The binder covers a surface built from short strands and their adjoining loops, rich in arginine and lysine with hydrophobic side chains among them. It belongs to a bacterial Phage-Barnase-EndoU-ColicinE5/D-RelE like nuclease 2 domain-containing protein, and the binder is an antibody Fv.

Target: MDTVISVDGVPIRLTEERWFHIVENLDDMAGHYDDVLETVADPDLVLPGYRGSLIAVRNYGRKRYLFAIYRQVSCDDGFVITAYFDSKINRKRAIWKKT

Starting Fv: VH: EVQLVQSGAEVKKPGASVKVSCKASGYSFDGYYMYWVRQAPGQGLEWIGEISSSDNETNFNEKFKSRATLTVDTSTSTAYLELSSLRSEDTAVYYCARPHPPSYWGQGTLVTVSS VL: DIQMTQSPSSLSASVGDRVTITCKASQNIIDYLAWFQQKPGKAPKGLIRSADELESGVPSRFSGSGSGTDFTLTISSLQPEDFATYYCQQYYSNTDTFGQGTKVEIK

The predicted pose of the binder on its target:
Amino acid sequence: MDTVISVDGVPIRLTEERWFHIVENLDDMAGHYDDVLETVADPDLVLPGYRGSLIAVRNYGRKRYLFAIYRQVSCDDGFVITAYFDSKINRKRAIWKKT
Amino acid sequence: EVQLVQSGAEVKKPGASVKVSCKASGYSFDGYYMYWVRQAPGQGLEWIGEISSSDNETNFNEKFKSRATLTVDTSTSTAYLELSSLRSEDTAVYYCARPHPPSYWGQGTLVTVSS
Amino acid sequence: DIQMTQSPSSLSASVGDRVTITCKASQNIIDYLAWFQQKPGKAPKGLIRSADELESGVPSRFSGSGSGTDFTLTISSLQPEDFATYYCQQYYSNTDTFGQGTKVEIK
């Protein structure tokens, strides 16, 4: 289990259980464990998500955007829910954008 | 603790402009959007627009797009709303807020437009 | 634009009553709905985000429910300090819209 700090300064855990869930359901995520952590820690964009979640988005080039969906449980704890690649950003409203 | 502190009340004549400031503290200002809302006396909340502190990207309510200018000064962690060609119907309390949703609000700035 | 319609426009209730306010969106907004409380002369205060997630420090007598187009704010036992105007707001689209407000008056 590894932890990174979100744009809000909240520690976000990527648990082994969540990682196995991601790669079991999304074949193209295998090998991208560190990319998920990097996306939460250093996103290009943070969007509001479903059910109070947050979506960190990072551009990995060649029309590949990594979406890391996470939840902040408190100012001191959060966790990754899931992650996936997509070629498009269906932007709702940005909370935060990289300078 | 997140705080948004706005400039003081303004009295303006029709046709003038007003510039309201919103100084942020208690978080890293760079990267976050700043939201602007107004409320006319006895009326509901009306969204004006928002600005990114990272690259000055703006989104506006079309009603205000031609008369409203949003800016930021990252060196002072301050956002600004300028509204030009003022009319009496622009009399309102103007709020800044950090979206989405706007959980942190400034105290409001009353702008009165009268001849 | 997405229109947000609140009902009722106002209500009178006694301390201890259960109060229900509804908000209807003109199109599906999933759960991208927030509720705010505003007292005279004050800025709005966030109560609920994501339709049913209480903001920090909000008393548990406040609750939200709904998804899609129909949303409800409930105050389970009205207190004297709950005299205020309540707004819903969608943050699903690129342009935000607020409901017109519901004024809660205590008898």
């Amino acid at each position: 289990m590894d932890t990174v700090i979100s744009v809000d300064g909240v520690p976000i855990r990527l648990t082994e259980e969540r990682w196995f869930h991601i790669v079991e359901n999304l074949d193209d995520m295998a090998g991208h464990y560190d990319d998920v952590l990097e996306t939460v820690a250093d996103p290009d964009l943070v969007l509001p998500g479903y059910r109070g979640s947050l979506i960190a988005v990072r551009n990995y080039g060649r029309k590949r955007y990594l979406f890391a969906i996470y939840r902040q449980v408190s100012c001191d704890d959060g966790f990754v829910i899931t992650a996936y690649f997509d070629s498009k950003i269906n932007r709702k409203r940005a909370i935060w954008k990289k300078t | 603790e997140v705080q948004l502190v706005q400039s003081g009340a303004e009295v303006k004549k029709p046709g003038a402009s007003v510039k309201v400031s919103c100084k942020a503290s208690g978080y890293s200002f760079d990267g976050y959007y700043m939201y602007w809302v107004r409320q006319a006396p006895g009326q509901g909340l009306e969204w004006i627009g928002e600005i990114s502190s990272s690259d000055n990207e703006t989104n506006f309510n079309e009603k205000f797009k031609s008369r409203a200018t949003l800016t930021v000064d990252t060196s002072t962690s301050t956002a600004y709303l300028e509204l030009s060609s003022l009319r009496s119907e622009d009399t309102a309390v103007y709020y800044c807020a950090r979206p989405h949703p706007p959980s942190y609000w400034g105290q409001g700035t009353l702008v009165t437009v009268s001849s | 634009d997405i229109q947000m319609t609140q009902s009722p426009s106002s209500l009178s209730a006694s301390v201890g009553d259960r109060v229900t306010i509804t908000c209807k969106a003109s199109q599906n907004i999933i759960d991208y709905l927030a509720w705010f409380q505003q007292k005279p002369g004050k800025a709005p205060k966030g109560l609920i985000r994501s339709a049913d997630e209480l903001e920090s420090g909000v008393p548990s007598r406040f609750s939200g429910s709904g998804s899609g187009t129909d949303f409800t704010l409930t105050i389970s036992s009205l207190q004297p300090e709950d005299f205020a105007t309540y707004y819903c707001q969608q943050y699903y689209s690129n342009t935000d819209t607020f409901g017109q407000g519901t004024k809660v008056e205590i008898k």

All structures and outcomes here come from a structure prediction model, and real binding may differ. Binder residues are marked HC (heavy chain) or LC (light chain), and unmarked residues are the target's. Numbering runs sequentially along each chain and follows no antibody scheme.

At the start, the HC loops lie along the target's C-terminal stretch from R91 to T99 and reach V7 and D8. The LC loops cover P48 to G52, along with R71 and R93. Each candidate is made from, and compared with, the incumbent, the best design so far.

## Candidate 1: LC E53Y

The swap LC E53Y, in CDR-L2, comes out ahead in the prediction. The glutamate forms a salt bridge with R71, whereas the tyrosine lies against R51, G52 and R71. Neighboring LC R49 also gains a hydrogen bond to the G52 backbone. Covering this patch with a ring seems to be worth more than pairing a charge, and LC Y53 is carried forward.

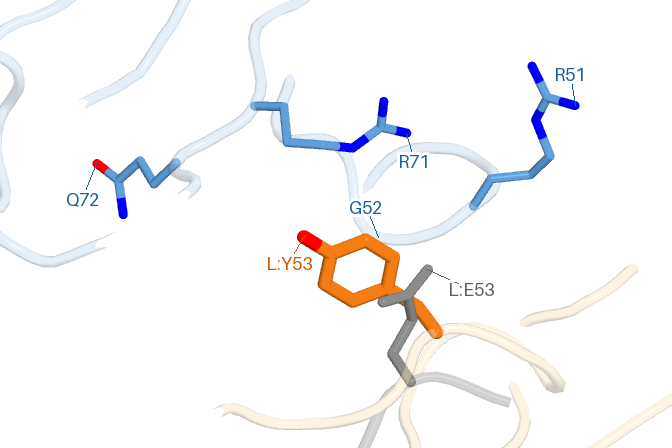
LC E53Y beside R51, G52, R71 and Q72, with the old side chain gray, the new one orange and target residues blue. Throughout, dashed lines are the polar contacts of just the one model drawn; the text goes by what most predictions agree on, which may be fewer bonds.

## Candidate 2: LC Y32F

LC Y32F, in CDR-L1, ranks about level with the incumbent. Removing the hydroxyl costs a hydrogen bond to the P48 backbone, but the ring stays against P48 and exchanges contact with K92 for G49 and Y50. These changes may roughly cancel. The tyrosine stays.

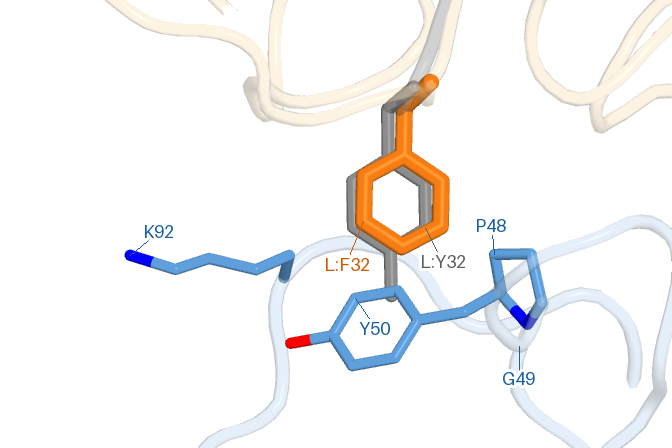
LC Y32F with P48, G49, Y50 and K92.

## Candidate 3: LC S50D and Y53N

Together, LC S50D and LC Y53N in CDR-L2 give a large predicted loss. The serine rests against R51 and hydrogen-bonds to the G52 backbone, while the aspartate only grazes them. The asparagine retains just a trace of the tyrosine's coverage, at G52. Farther off, HC R98 loses its salt bridge to D8. The loop appears to loosen its hold, though neither swap can be blamed alone.

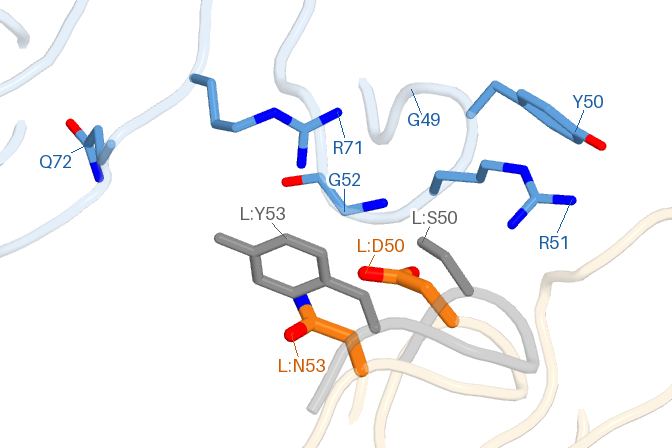
LC S50D and LC Y53N near G49 to G52, R71 and Q72.

## Candidate 4: HC G31M and LC S50M

Combining HC G31M in CDR-H1 with LC S50M ranks far lower. In the incumbent, the glycine makes a main-chain hydrogen bond with K97, and the serine bonds to the G52 backbone. The model cannot place this candidate reliably, so there are no new contacts to read. Either methionine might be too bulky.

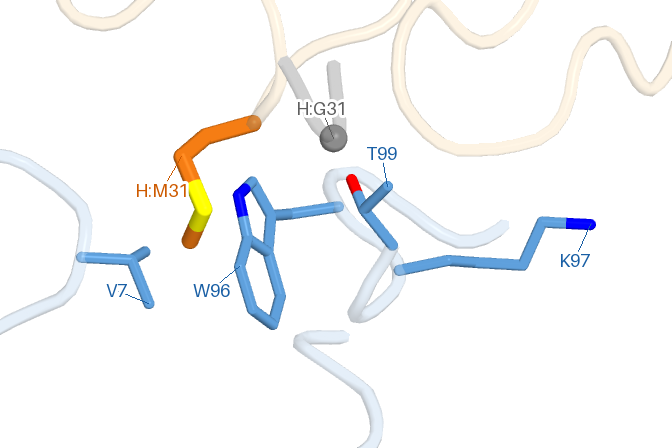
HC G31M, laid onto the incumbent's pose, with V7, W96, K97 and T99.

## Candidate 5: HC G31E

On its own, HC G31E is computed to be strongly unfavorable. The docking is again uncertain, this time with LC S50 intact. Glycine allows close approach and unusual backbone angles, so a long side chain here, charged or not, may prevent the main-chain pairing with K97.

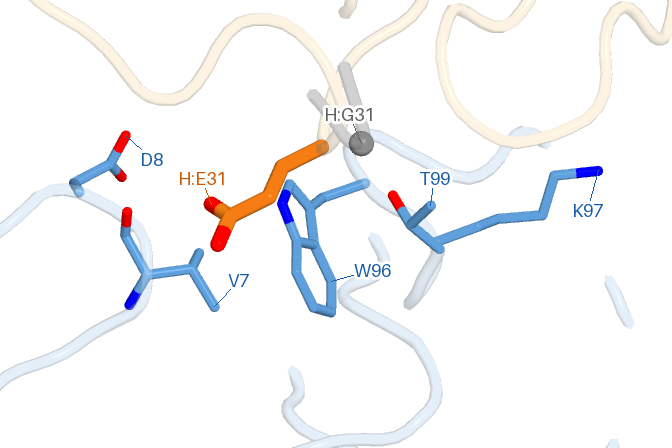
HC G31E, overlaid on the incumbent's pose, near V7, D8, W96, K97 and T99.

## Candidate 6: HC S52Y

With HC S52Y, in CDR-H2, the design falls far behind in the prediction. The serine only brushes K97, and the tyrosine variant has no dependable placement. A light contact need not mean spare room, and the ring may crowd the loop around K97.

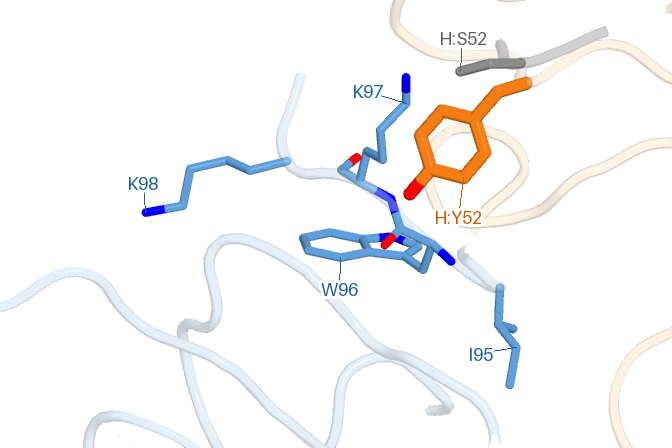
HC S52Y, set onto the incumbent's pose, alongside I95 to K98.

## Candidate 7: HC H100W

The modelled interface improves with HC H100W, in CDR-H3. The histidine hydrogen-bonds to R93 and the A94 backbone. The tryptophan instead settles among V7, D8, V46, L54, I95 and W96, with a hydrogen bond to D8. HC Y33 also gains contact with I95 and W96, including a main-chain bond to I95. An indole probably suits this mostly hydrophobic pocket because it offers both a broad nonpolar face and a hydrogen bond donor. HC W100 joins the incumbent.

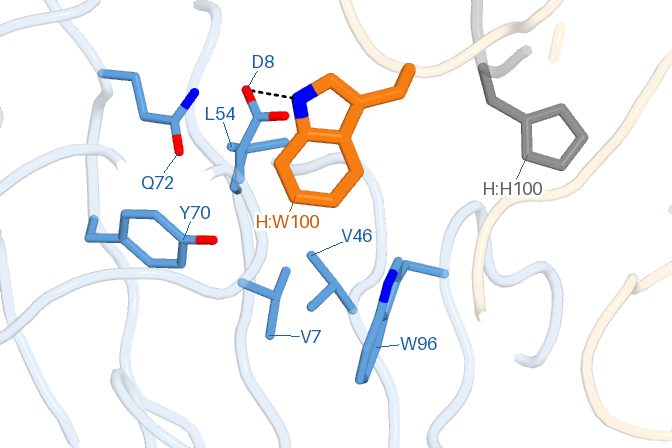
HC H100W, with the old binder laid onto the new pose, among V7, D8, V46, L54, Y70, Q72 and W96.

## Candidate 8: LC Y32F

Made now alongside HC W100, LC Y32F ranks lower. The ring keeps P48, G49 and Y50 and adds R91, but the hydrogen bond to the P48 backbone goes again. This time HC Y33 also loses W96, and HC S54 its bond to the K97 backbone. Since the same swap is neutral in candidate 2, the hydroxyl's value seems to depend on the rest of the interface.

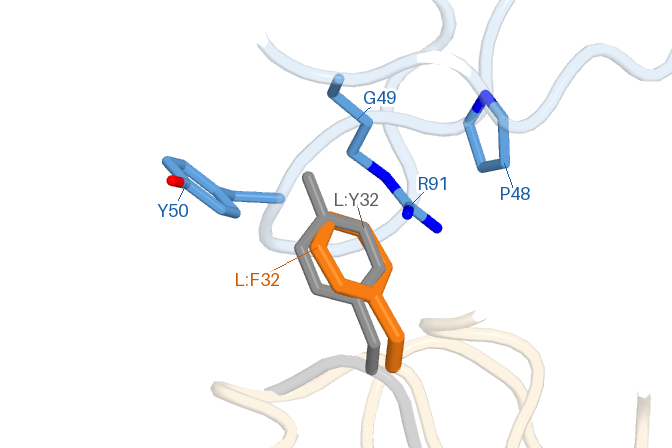
LC Y32F with P48, G49, Y50 and R91.

## Candidate 9: LC D31Q and Y91W

LC D31Q in CDR-L1, paired with LC Y91W in CDR-L3, makes the modelled interface deteriorate sharply. The glutamine gives up the aspartate's hydrogen bond to the R51 backbone and only skims Y50 and R51. The tryptophan meets P48, as the tyrosine does. LC D52 gains a salt bridge to R51, but HC Y33 loses its main-chain bond to I95. The lost aspartate, the larger ring or both could be responsible.

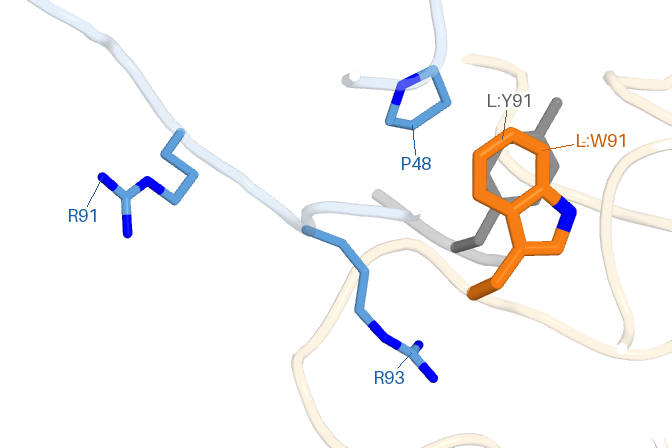
LC Y91W with P48, R91 and R93.

## Candidate 10: HC E57D and LC S50G

HC E57D in CDR-H2, paired with LC S50G, yields a predicted gain. The shorter acid keeps the salt bridge to K97. The glycine gives up the serine's bond to G52 and hardly meets the target, while LC D31 gains contact with Y50 and R51. Removing the side chain may let CDR-L1 settle closer, but the swaps are not tested apart. Both are carried forward.

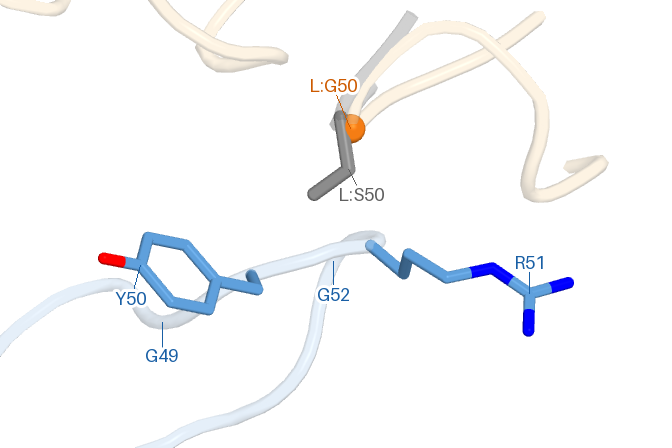
LC S50G beside G49, Y50, R51 and G52.

## Candidate 11: LC Y91V and S93Y

The CDR-L3 swaps LC Y91V and LC S93Y come out far behind in the prediction. LC Y91 leans on P48 and makes a backbone hydrogen bond to R91, and the valine does neither. The new tyrosine merely keeps the serine's backbone bond to R93. The contacts point toward the valine, although this pair cannot establish that.

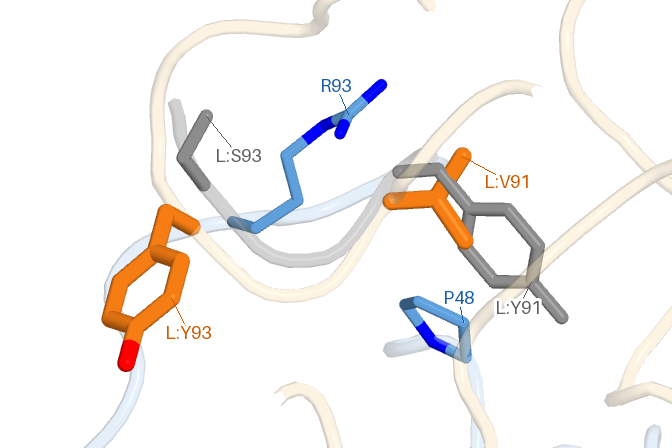
LC Y91V and LC S93Y with P48 and R93.

## Candidate 12: LC Y53R

LC Y53R is computed to be unfavorable. The arginine keeps the tyrosine's contact with R71 and adds R51, but brings positive charge close to both. Repulsion probably outweighs the added contact. HC W100 also loses V7 and its hydrogen bond to D8.

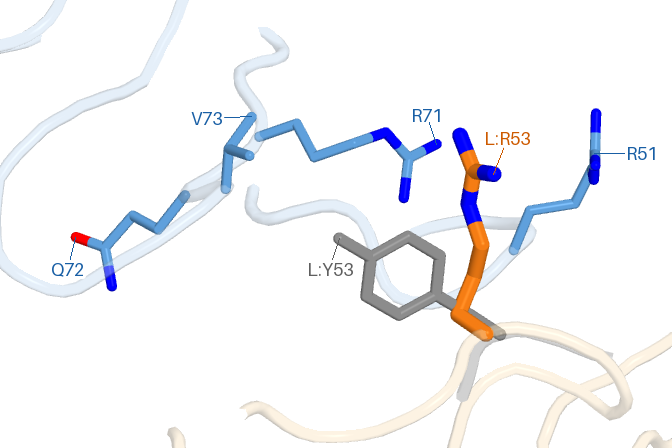
LC Y53R among R51, R71, Q72 and V73.

## Candidate 13: LC R49K

The framework swap LC R49K brings a predicted loss. Despite sitting near the like-charged R71, the arginine lies against G52 and hydrogen-bonds to its backbone. Lysine scarcely reaches G52, which suggests that the reach and bonding geometry of the guanidinium group matter more than its charge.

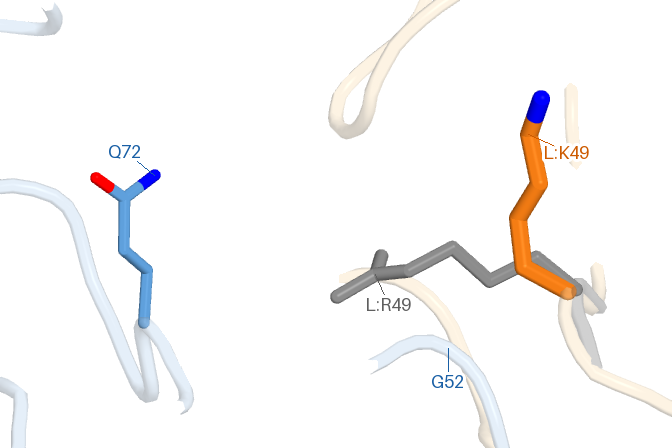
LC R49K with G52 and Q72.

## Candidate 14: LC D31L

With LC D31L, the design ranks lower. The aspartate contacts Y50 and R51 and hydrogen-bonds to the R51 backbone, while leucine keeps only Y50. A similarly shaped nonpolar side chain cannot accept that bond, which likely accounts for the loss.

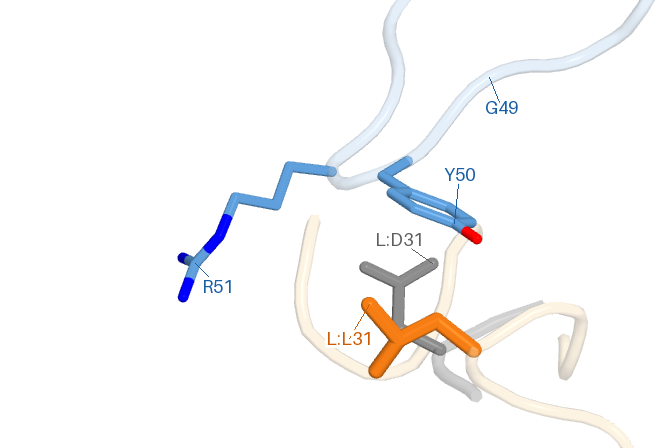
LC D31L beside G49, Y50 and R51.

## Candidate 15: LC Y91Q

LC Y91Q produces a large predicted loss. The backbone bond to R91 survives, but the contact with P48 disappears, as do the hydrogen bonds from HC Y33 to I95 and from HC W100 to D8. This single swap suggests that the tyrosine ring helps seat the whole Fv. Touching P48 may not be enough, since the tryptophan in candidate 9 does so too.

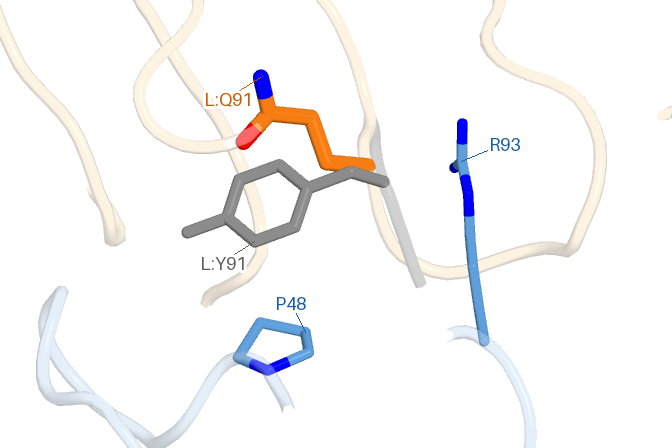
LC Y91Q with P48 and R93.

## Candidate 16: HC S54Y

HC S54Y, in CDR-H2, ranks far below the incumbent. The serine fits against K97 and T99, and with tyrosine the model finds no trustworthy arrangement of the complex. As at HC S52, lack of room is plausible, but no contacts confirm it.

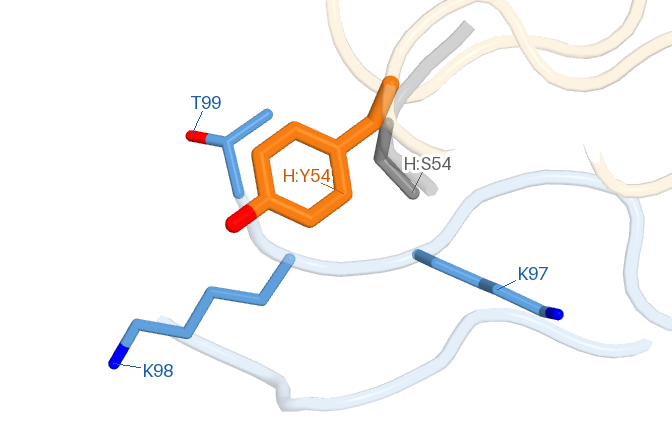
HC S54Y, laid onto the incumbent's pose, with K97, K98 and T99.

## Candidate 17: LC Y53E

Restoring the starting residue through LC Y53E is computed to be strongly unfavorable. The salt bridge to R71 returns in place of the ring contact, while HC W100 loses V7 and its bond to D8. With both an acid and a base trailing tyrosine, this position appears to prefer an uncharged ring.

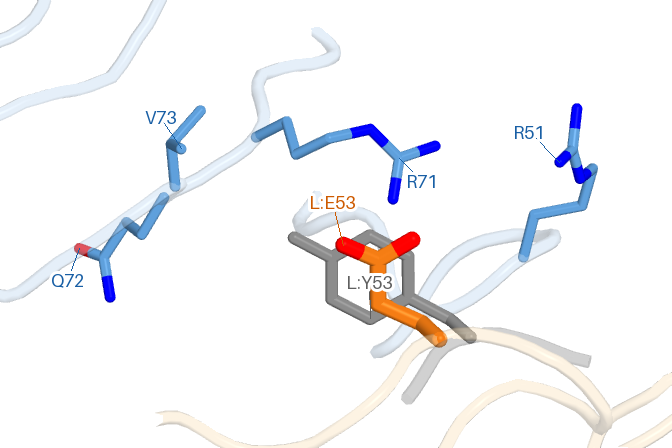
LC Y53E among R51, R71, Q72 and V73.

## Candidate 18: HC D55W

With HC D55W, in CDR-H2, the modelled interface deteriorates badly. The tryptophan lies along K97 and K98 and hydrogen-bonds to the K98 backbone, but the aspartate's salt bridge to K97 is gone, and HC S54 loses its contact there too. Here added surface apparently cannot replace a charge pair.

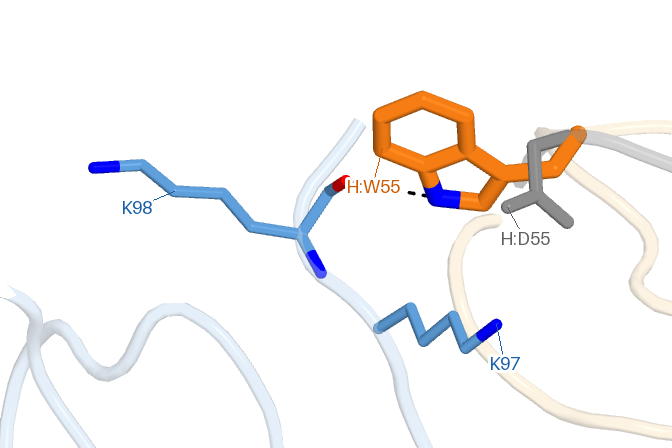
HC D55W beside K97 and K98.

## The best design

Candidate 10 is the best overall and ranks far higher than the start, with a confidently predicted interface. It carries HC E57D, HC H100W, LC S50G and LC E53Y.

Final Fv: VH: EVQLVQSGAEVKKPGASVKVSCKASGYSFDGYYMYWVRQAPGQGLEWIGEISSSDNDTNFNEKFKSRATLTVDTSTSTAYLELSSLRSEDTAVYYCARPWPPSYWGQGTLVTVSS VL: DIQMTQSPSSLSASVGDRVTITCKASQNIIDYLAWFQQKPGKAPKGLIRGADYLESGVPSRFSGSGSGTDFTLTISSLQPEDFATYYCQQYYSNTDTFGQGTKVEIK

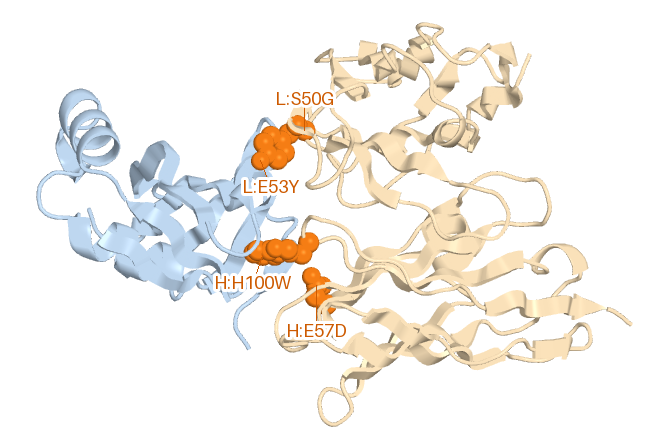
The final complex, with the target pale blue, the binder pale orange and the side chains that differ from the start as orange spheres.

## What the target wants

The predictions favor aromatic rings at particular sites: HC W100 in the pocket lined by V7, V46, L54, I95 and W96, LC Y53 against R71, and LC Y91 against P48. Along P48 to G52, they favor side chains that hydrogen-bond to the target's backbone, namely LC D31, LC R49 and, depending on context, LC Y32.

The basic C-terminal stretch is modelled with acidic partners: HC D55 and HC D57 at K97, and HC E50 and LC D96 at R93. HC G31 and HC Y33 pair with its main chain. Of these, HC Y33, HC E50 and LC D96 are never swapped, so their roles rest on contacts alone.

The predictions favor keeping HC G31, HC S52 and HC S54 small, and probably LC G50 too, although that position changes only in pairs. They argue against bulk around K97, either charge at LC position 53, and trading a hydrogen bond to the target's backbone for nonpolar contact.